Biochemist: A helical tyrosine with acidic neighbours marks this site on the Brevibacillus UPF0122 protein BRLA_c033370.

The target is: MLEKTNQVNLLFDFYASLLKGKQREYLELYYLDDLSLSEIAEMHEVSRQAVYDHIKRAEKQLYEYDEKLKLTAKYEQRQEVVRMMINLVEATGGDDTREELLILLRQLSEMD

The starting antibody Fv is: VH: QVQLQESGPGLVKPSQTLSLTCSFSGFPFDSYRIKIGWIRQPSGKGLEWLAYISFIDTIYYNPSLKSRLTISKDTSKNQVSLKITSVTAADTAVYFCARATNGGFDYWGQGTLVTVSS VL: DIQMTQSTSSLSASVGDRVTITCRASQRIYLNLAWYQQKPGKAVKLLIYYALILESGVPSRFSGSGSGTDYTLTISSLQQEDFATYFCQQNYDDTPTFGQGTKLEIK

Backbone model:
Amino acid sequence: MLEKTNQVNLLFDFYASLLKGKQREYLELYYLDDLSLSEIAEMHEVSRQAVYDHIKRAEKQLYEYDEKLKLTAKYEQRQEVVRMMINLVEATGGDDTREELLILLRQLSEMD
Amino acid sequence: QVQLQESGPGLVKPSQTLSLTCSFSGFPFDSYRIKIGWIRQPSGKGLEWLAYISFIDTIYYNPSLKSRLTISKDTSKNQVSLKITSVTAADTAVYFCARATNGGFDYWGQGTLVTVSS
Amino acid sequence: DIQMTQSTSSLSASVGDRVTITCRASQRIYLNLAWYQQKPGKAVKLLIYYALILESGVPSRFSGSGSGTDYTLTISSLQQEDFATYFCQQNYDDTPTFGQGTKLEIK
Repeated sequence: MLEKTNQVNLLFDFYASLLKGKQREYLELYYLDDLSLSEIAEMHEVSRQAVYDHIKRAEKQLYEYDEKLKLTAKYEQRQEVVRMMINLVEATGGDDTREELLILLRQLSEMD
Repeated sequence: QVQLQESGPGLVKPSQTLSLTCSFSGFPFDSYRIKIGWIRQPSGKGLEWLAYISFIDTIYYNPSLKSRLTISKDTSKNQVSLKITSVTAADTAVYFCARATNGGFDYWGQGTLVTVSS
Repeated sequence: DIQMTQSTSSLSASVGDRVTITCRASQRIYLNLAWYQQKPGKAVKLLIYYALILESGVPSRFSGSGSGTDYTLTISSLQQEDFATYFCQQNYDDTPTFGQGTKLEIK
């Protein structure tokens, strides 16, 4: 559950703007706001099963976007390389240039 | 522990269909980022990727062999199968199943030898 | 199709040597390259992924480098157990391809 939530949150960060109205809203309420299926169903005056079906379709859509666009894989690759660079800079003796490099590398890691 | 094990016929006659099964364990096959695939190696030769299938049933085939390949996921968890139609001596190889992630094939089975005898 | 070329099919070296194995892609692959070790009768072992990153449990004498189309695997001080065949493989697109392999032999 927690690992799936982190996975969906990452997909949502990349692809939420591609989702249509209710798909986007239901995912936000369920995964980001931690509302139950019953709570979401009451808010929208639909059955609990209808909310569940919408969420599953939206999850599948996010997976399909990422299968084609591969943004999560590209992000992870970039983060691994940045982590390696930070470790190398930290292992060398420090001066002002090294501190500037570390600041830039940490900023690069956070840009997405 | 991640484990993958190939199972196959050992010997197949030319023109028949070769059927292989990969049984895997030690990880959940519920991440869209994981695929299970097949790679083969003829004796003394290099590695040739054949196919893989994702958790959401997205399928990729080697373009040069696509017309002869069918990969499928068993309805029961933890098995992936490959069929190769119309086999010839060129299909004699050790067949590996392997788990693929974004970085590459991180776990491989031991391989199973399939001989196509004329 | 992205072709992967290992121009050296075999390489002789002694224990303690520094060994470099090269791999060239037919187009840019943006660090989407893996290195594998194969010994006779053993399962294939992933060594390096994303061109640079050491797989867990792989000795630190192994390292990867390169960019664009040209990539290398380096063994800094060769050990007896490192005599094997080494393959590169691209996973930039959805149809992975392997280099022909470089066999590392005892000199």

Structural biologist: Every structure and outcome here is computed, not measured. Numbering is sequential along each chain; binder residues are labelled heavy or light, and the rest are the target's.

Biochemist: Heavy Y32 lies against Q7, L11, Y63 and D66, hydrogen-bonding to D66 and T72, while heavy K35 grazes E67. What about heavy Y to L at position 32 with K to E at position 35?

Structural biologist: Predicted affinity is far lower, with no reliable pose. Losing the ring or putting an acid near E67 could be responsible.

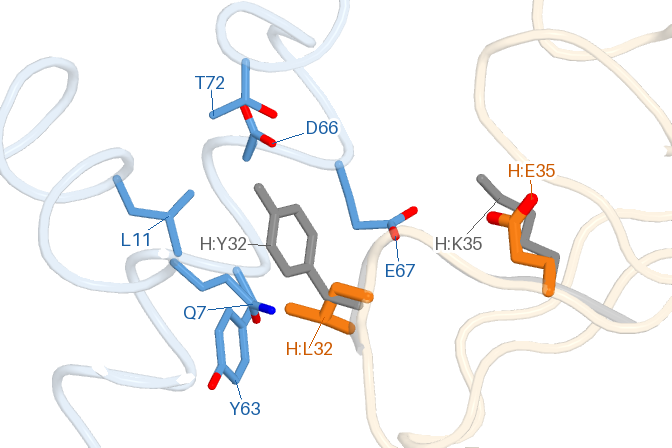
Heavy Y to L at position 32 and K to E at position 35, old side chains gray and new orange, with target Y63, D66 and E67 blue. These views use one predicted model apiece and draw its polar contacts as dashes; the text goes by what most predictions agree on, which may be fewer bonds.

Biochemist: And heavy K to N at position 35, with light L to I at position 52, which skims V81 and M84?

Structural biologist: Predicted affinity is about the same, so the start remains the working design. The pose shifts: light I52 meets V81 and heavy F55 meets Y63, perhaps offsetting heavy Y32's loss of L11 and D66.

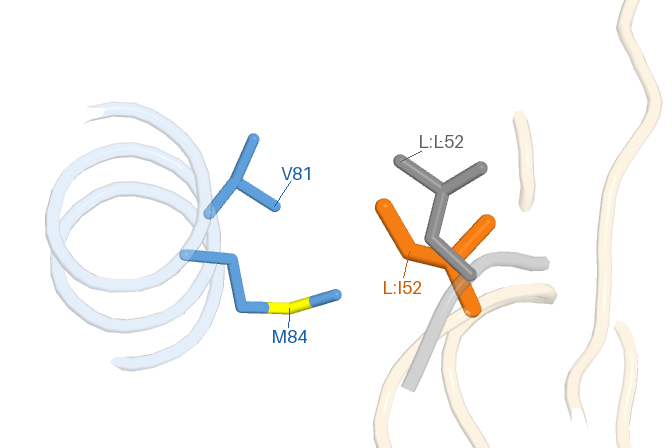
Light L to I at position 52, with target V81 and M84.

Biochemist: Heavy S54 brushes E67, and heavy I56 rests on Y63 and E64. What of S to R at position 54 plus I to R at position 56?

Structural biologist: That variant is predicted to bind far worse. It cannot be placed confidently; two arginines may crowd this patch despite its acidity.

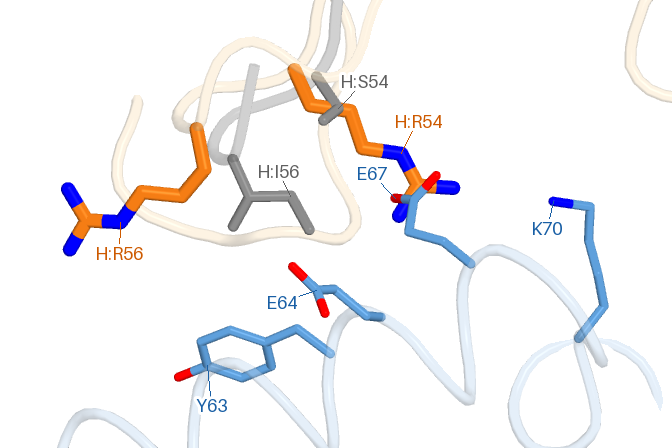
Heavy S to R at position 54 and I to R at position 56, with target Y63, E64 and E67.

Biochemist: Suppose heavy I to P at position 56 accompanies light Y to K at position 50, whose ring contacts Q77?

Structural biologist: Binding is far less likely, by the model, and no dependable pose emerges. Proline might distort the loop, while lysine replaces a flat packing surface.

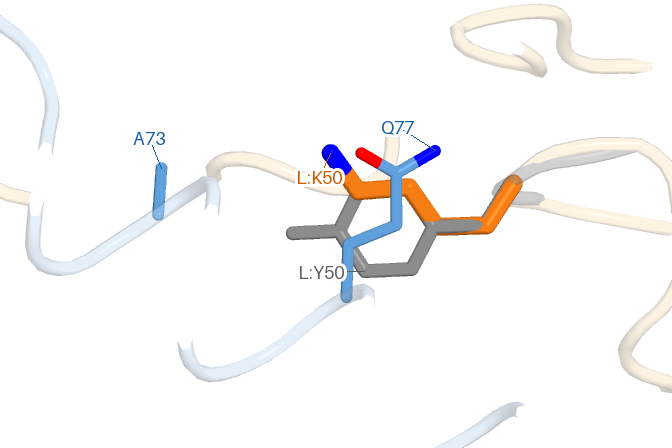
Light Y to K at position 50, with target A73 and Q77.

Biochemist: Heavy S31 and T58 just reach Q7 and E67, respectively. How about S to D at position 31 and T to F at position 58?

Structural biologist: Predicted affinity is higher, and both enter the working design. Heavy D31 still only grazes Q7, but heavy F58 covers Y63, E64 and E67. E67 also gains a salt bridge with heavy K35 and packing from heavy Y60, though acidic light D94 comes close. The added ring plausibly helps, but neither mutation is isolated.

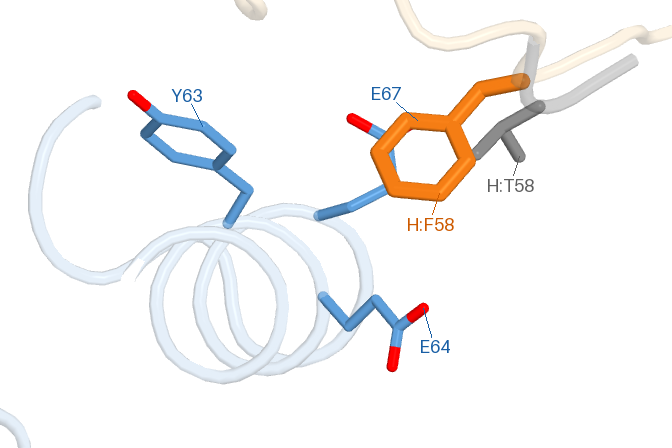
Heavy T to F at position 58, with target Y63, E64 and E67.

Biochemist: What about heavy Y to K at position 32 alone, where tyrosine still contacts Q7, L11, Y63 and D66?

Structural biologist: It underperforms in silico. Lysine retains only Y63, which heavy F58 loses. A flexible, charged chain probably fills this partly hydrophobic spot poorly.

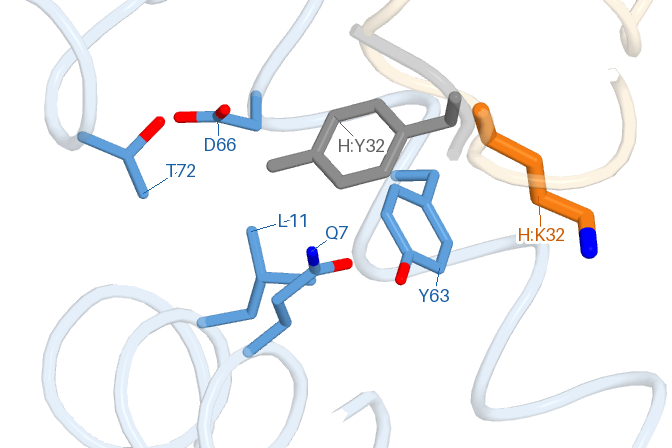
Heavy Y to K at position 32, with target Q7, L11 and Y63.

Biochemist: Heavy F27 has no consistent contact, while heavy F58 spans Y63, E64 and E67. What follows F to S at position 27 and F to D at position 58?

Structural biologist: A much weaker binder is expected, with no trustworthy pose. Aspartate may repel the glutamates, although the serine could also unsettle its own loop.

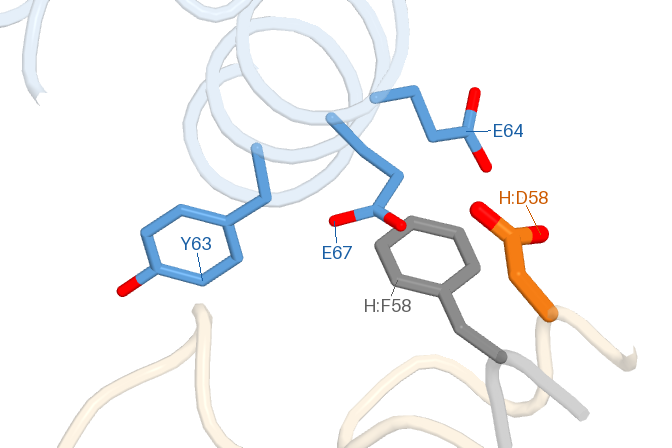
Heavy F to D at position 58, with target Y63, E64 and E67.

Biochemist: And heavy F to Y at position 27 with Y to A at position 32, replacing the ring beside L11?

Structural biologist: Predicted affinity is lower. Heavy A32 touches Y63 and bonds to Q7 through its backbone, and light Y49 and Y50 gain E80. Alanine seems too short to reach L11, though heavy Y27, still without steady contact, could contribute indirectly.

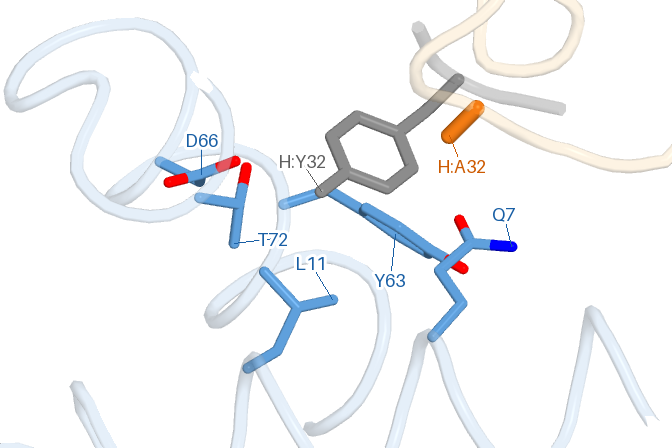
Heavy Y to A at position 32, with target Q7, L11 and Y63.

Biochemist: Heavy Y32 hydrogen-bonds to D66. What does Y to F at position 32 do?

Structural biologist: It is predicted to bind better and joins the working design. Heavy F32 nestles against Q7, L11, Y63 and T72. The backbones of heavy F32 and D30 bond to Q7, and heavy D31 bonds to L2's backbone, though the D66 bond and heavy K35's salt bridge disappear. Removing the hydroxyl apparently lets the loop settle more snugly.

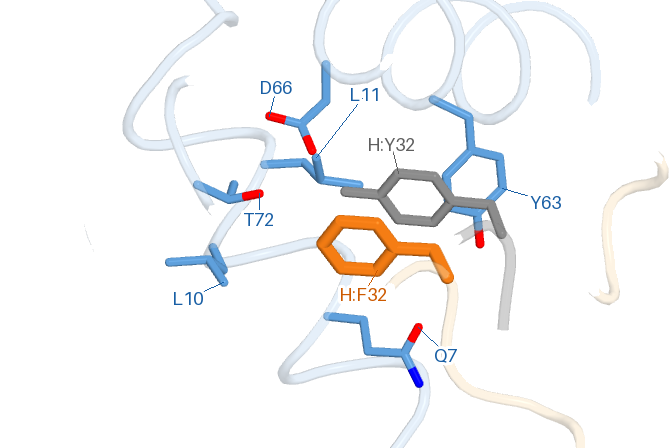
Heavy Y to F at position 32, with target Q7, L11, Y63 and T72.

Biochemist: Heavy R33 touches L2 and salt-bridges E76; light Y50 now bonds to E76 and lies across Q77 and E80. What about heavy R to L at position 33 with light Y to I at position 50?

Structural biologist: The pair underperforms badly in silico. Light I50 keeps Q77 and E80, but heavy L33 scarcely reaches T72 and E76. Losing both polar links to E76 is a likely cause.

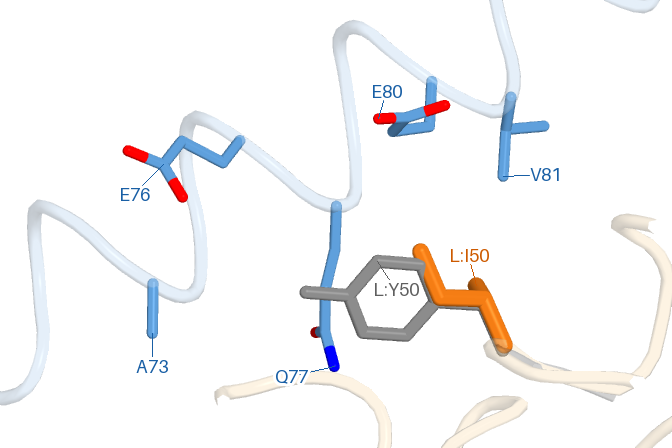
Light Y to I at position 50, with target E76, Q77 and E80.

Biochemist: Heavy Y60 hydrogen-bonds to E67, and light L31 skims Q77. How do heavy Y to R at position 60 and light L to T at position 31 fare?

Structural biologist: Binding is less likely, by the model. Light T31 bonds to Q77, but heavy R60 finds no lasting partner and heavy F58 loses Y63 and E64, which probably outweighs that gain.

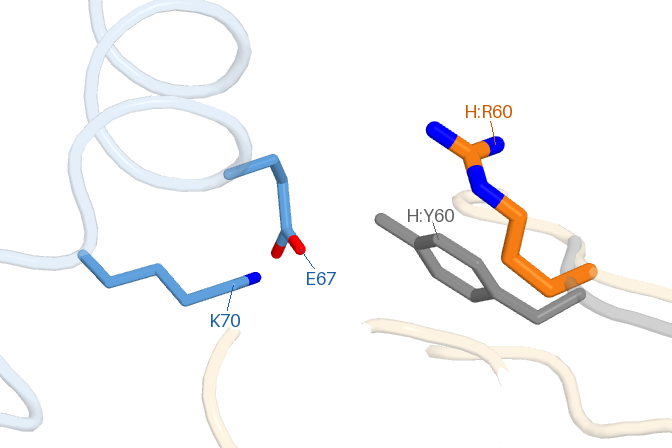
Heavy Y to R at position 60, with target E67 and K70.

Biochemist: Light D94 salt-bridges K70. What of light D to Y at position 94, plus Y to R at position 50, beside E76, Q77 and E80?

Structural biologist: Predicted affinity is much lower, and the pose is uncertain. Arginine's charge presumably cannot make up for a lost ring and salt bridge.

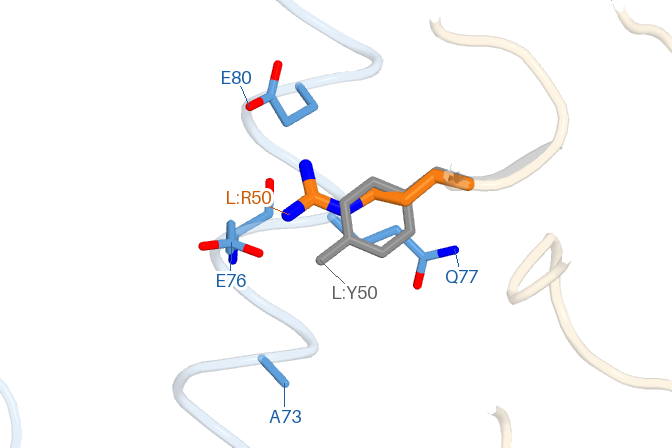
Light Y to R at position 50, with target E76, Q77 and E80.

Biochemist: Heavy D31 contacts M1, L2 and Q7. What about heavy D to P at position 31, with Y to S at position 60, E67's partner?

Structural biologist: This variant is predicted to bind much worse and has no convincing placement. Proline lacks aspartate's hydrogen-bonding side chain, and serine may fall short of E67.

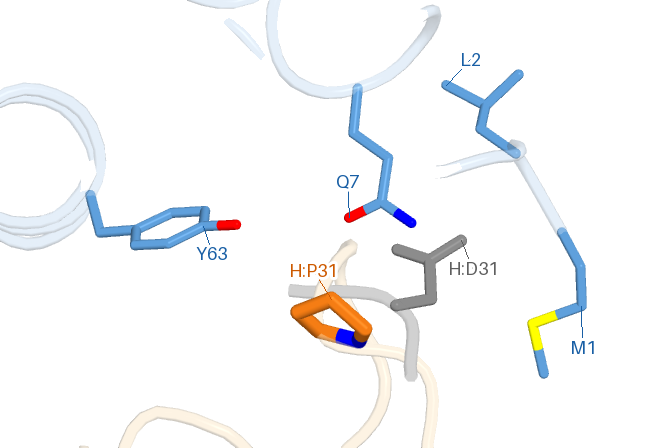
Heavy D to P at position 31, with target M1, L2 and Q7.

Biochemist: Heavy I56 leans on Y63, and light Y30's backbone bonds to Q77. What follows heavy I to Q at position 56 with light Y to D at position 30?

Structural biologist: The variant outperforms in silico and becomes the working design. Both new residues keep the same contacts, so those do not explain the gain.

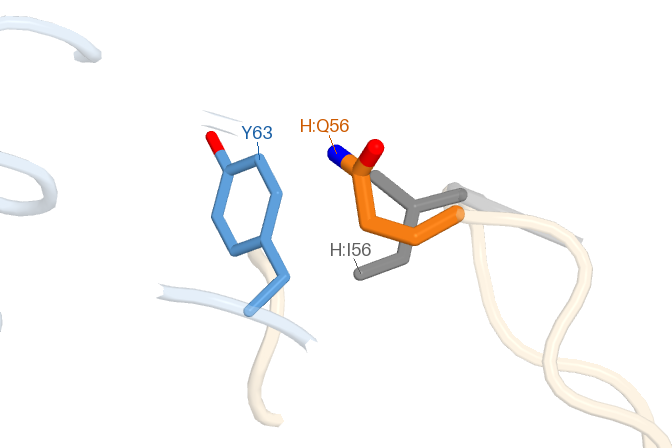
Heavy I to Q at position 56, with target Y63.

Biochemist: And heavy Q to F at position 56, against Y63, with light Y to N at position 50, against E76, Q77 and E80?

Structural biologist: A weaker binder is expected. Heavy F56 retains Y63, but light N50 keeps only Q77, and light Y49 loses E80. Reduced coverage of that helix may be why.

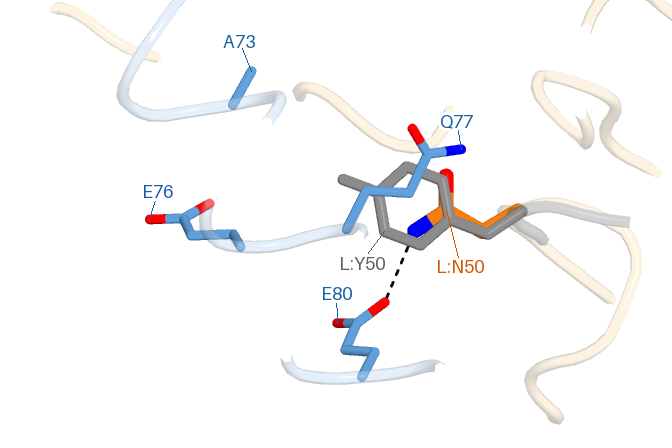
Light Y to N at position 50, with target E76, Q77 and E80.

Biochemist: Heavy F32 now reaches L10 too, while light N32 grazes Q77. What about heavy F to K at position 32 and light N to L at position 32?

Structural biologist: By the model, binding is much less likely, with no clear pose. Charge beside L10 and L11 is probably costly, echoing the earlier lysine, though the light mutation may contribute.

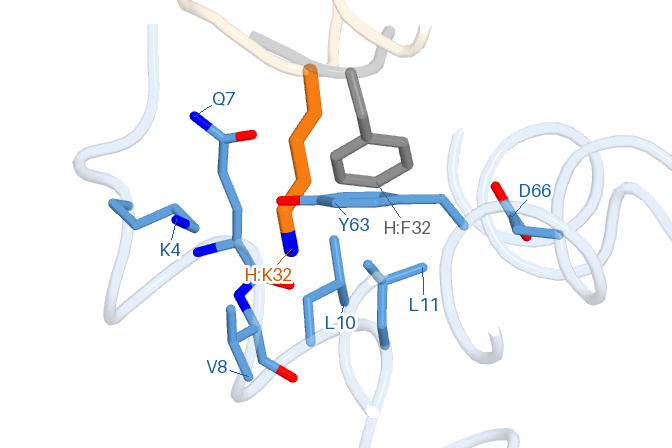
Heavy F to K at position 32, with target L10, L11 and Y63.

Biochemist: Light L31 brushes Q77 and V81, and light Y50 still bonds to E76. How about L to P at position 31 with Y to F at position 50?

Structural biologist: Predicted affinity is lower. Light P31 and N32 engage Q77, and light F50 keeps its packing but lacks the E76 bond. That hydroxyl may matter, although light D30's bond to Q77 and light Y49's contact with E80 also vanish.

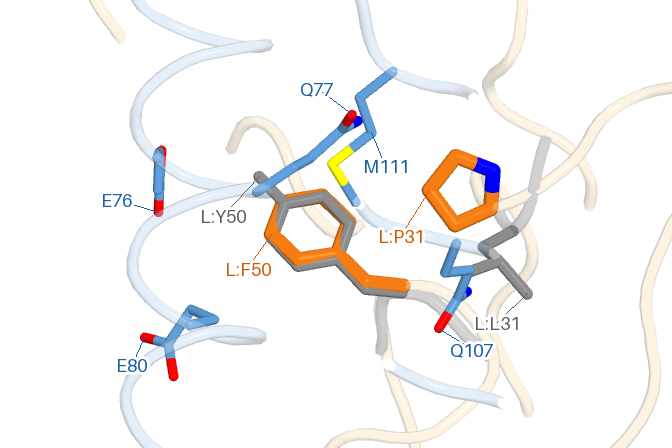
Light L to P at position 31 and Y to F at position 50, with target E76, Q77 and E80.

Biochemist: Which design ranks highest overall?

Structural biologist: The one carrying heavy D31, F32, Q56 and F58 with light D30: VH: QVQLQESGPGLVKPSQTLSLTCSFSGFPFDDFRIKIGWIRQPSGKGLEWLAYISFQDFIYYNPSLKSRLTISKDTSKNQVSLKITSVTAADTAVYFCARATNGGFDYWGQGTLVTVSS VL: DIQMTQSTSSLSASVGDRVTITCRASQRIDLNLAWYQQKPGKAVKLLIYYALILESGVPSRFSGSGSGTDYTLTISSLQQEDFATYFCQQNYDDTPTFGQGTKLEIK

It is predicted to bind far better than the start, with moderate confidence in its interface.

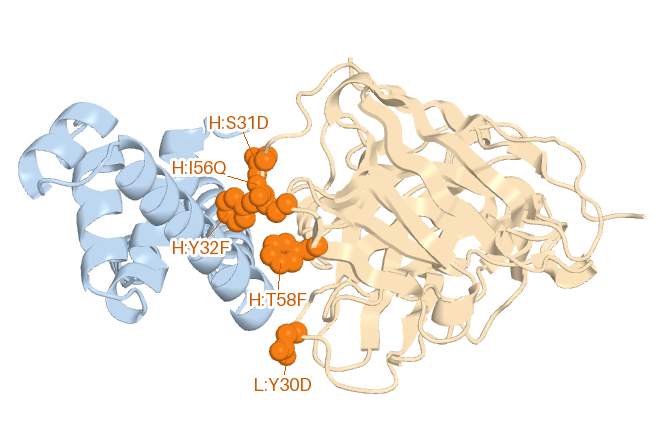
The final complex, target pale blue and binder pale orange, with side chains that differ from the start as orange spheres.

Biochemist: So what does this target want from a binder?

Structural biologist: The predictions favor aromatic rings around Y63: phenylalanine at heavy 32, reaching L10 and L11, and at heavy 58, across E64 and E67. Heavy 56 accommodates polar glutamine. They also favor keeping specific polar partners: heavy D31 for L2's backbone, heavy Y60 for E67, light D94 for K70, and heavy R33 and light Y50 for E76.

They disfavor lysine at heavy 32, the only position changed alone. Paired mutations argue more tentatively against acid at heavy 35 or 58, proline in the contact loops, replacing light Y50, and adding positive charge simply because the surface is acidic.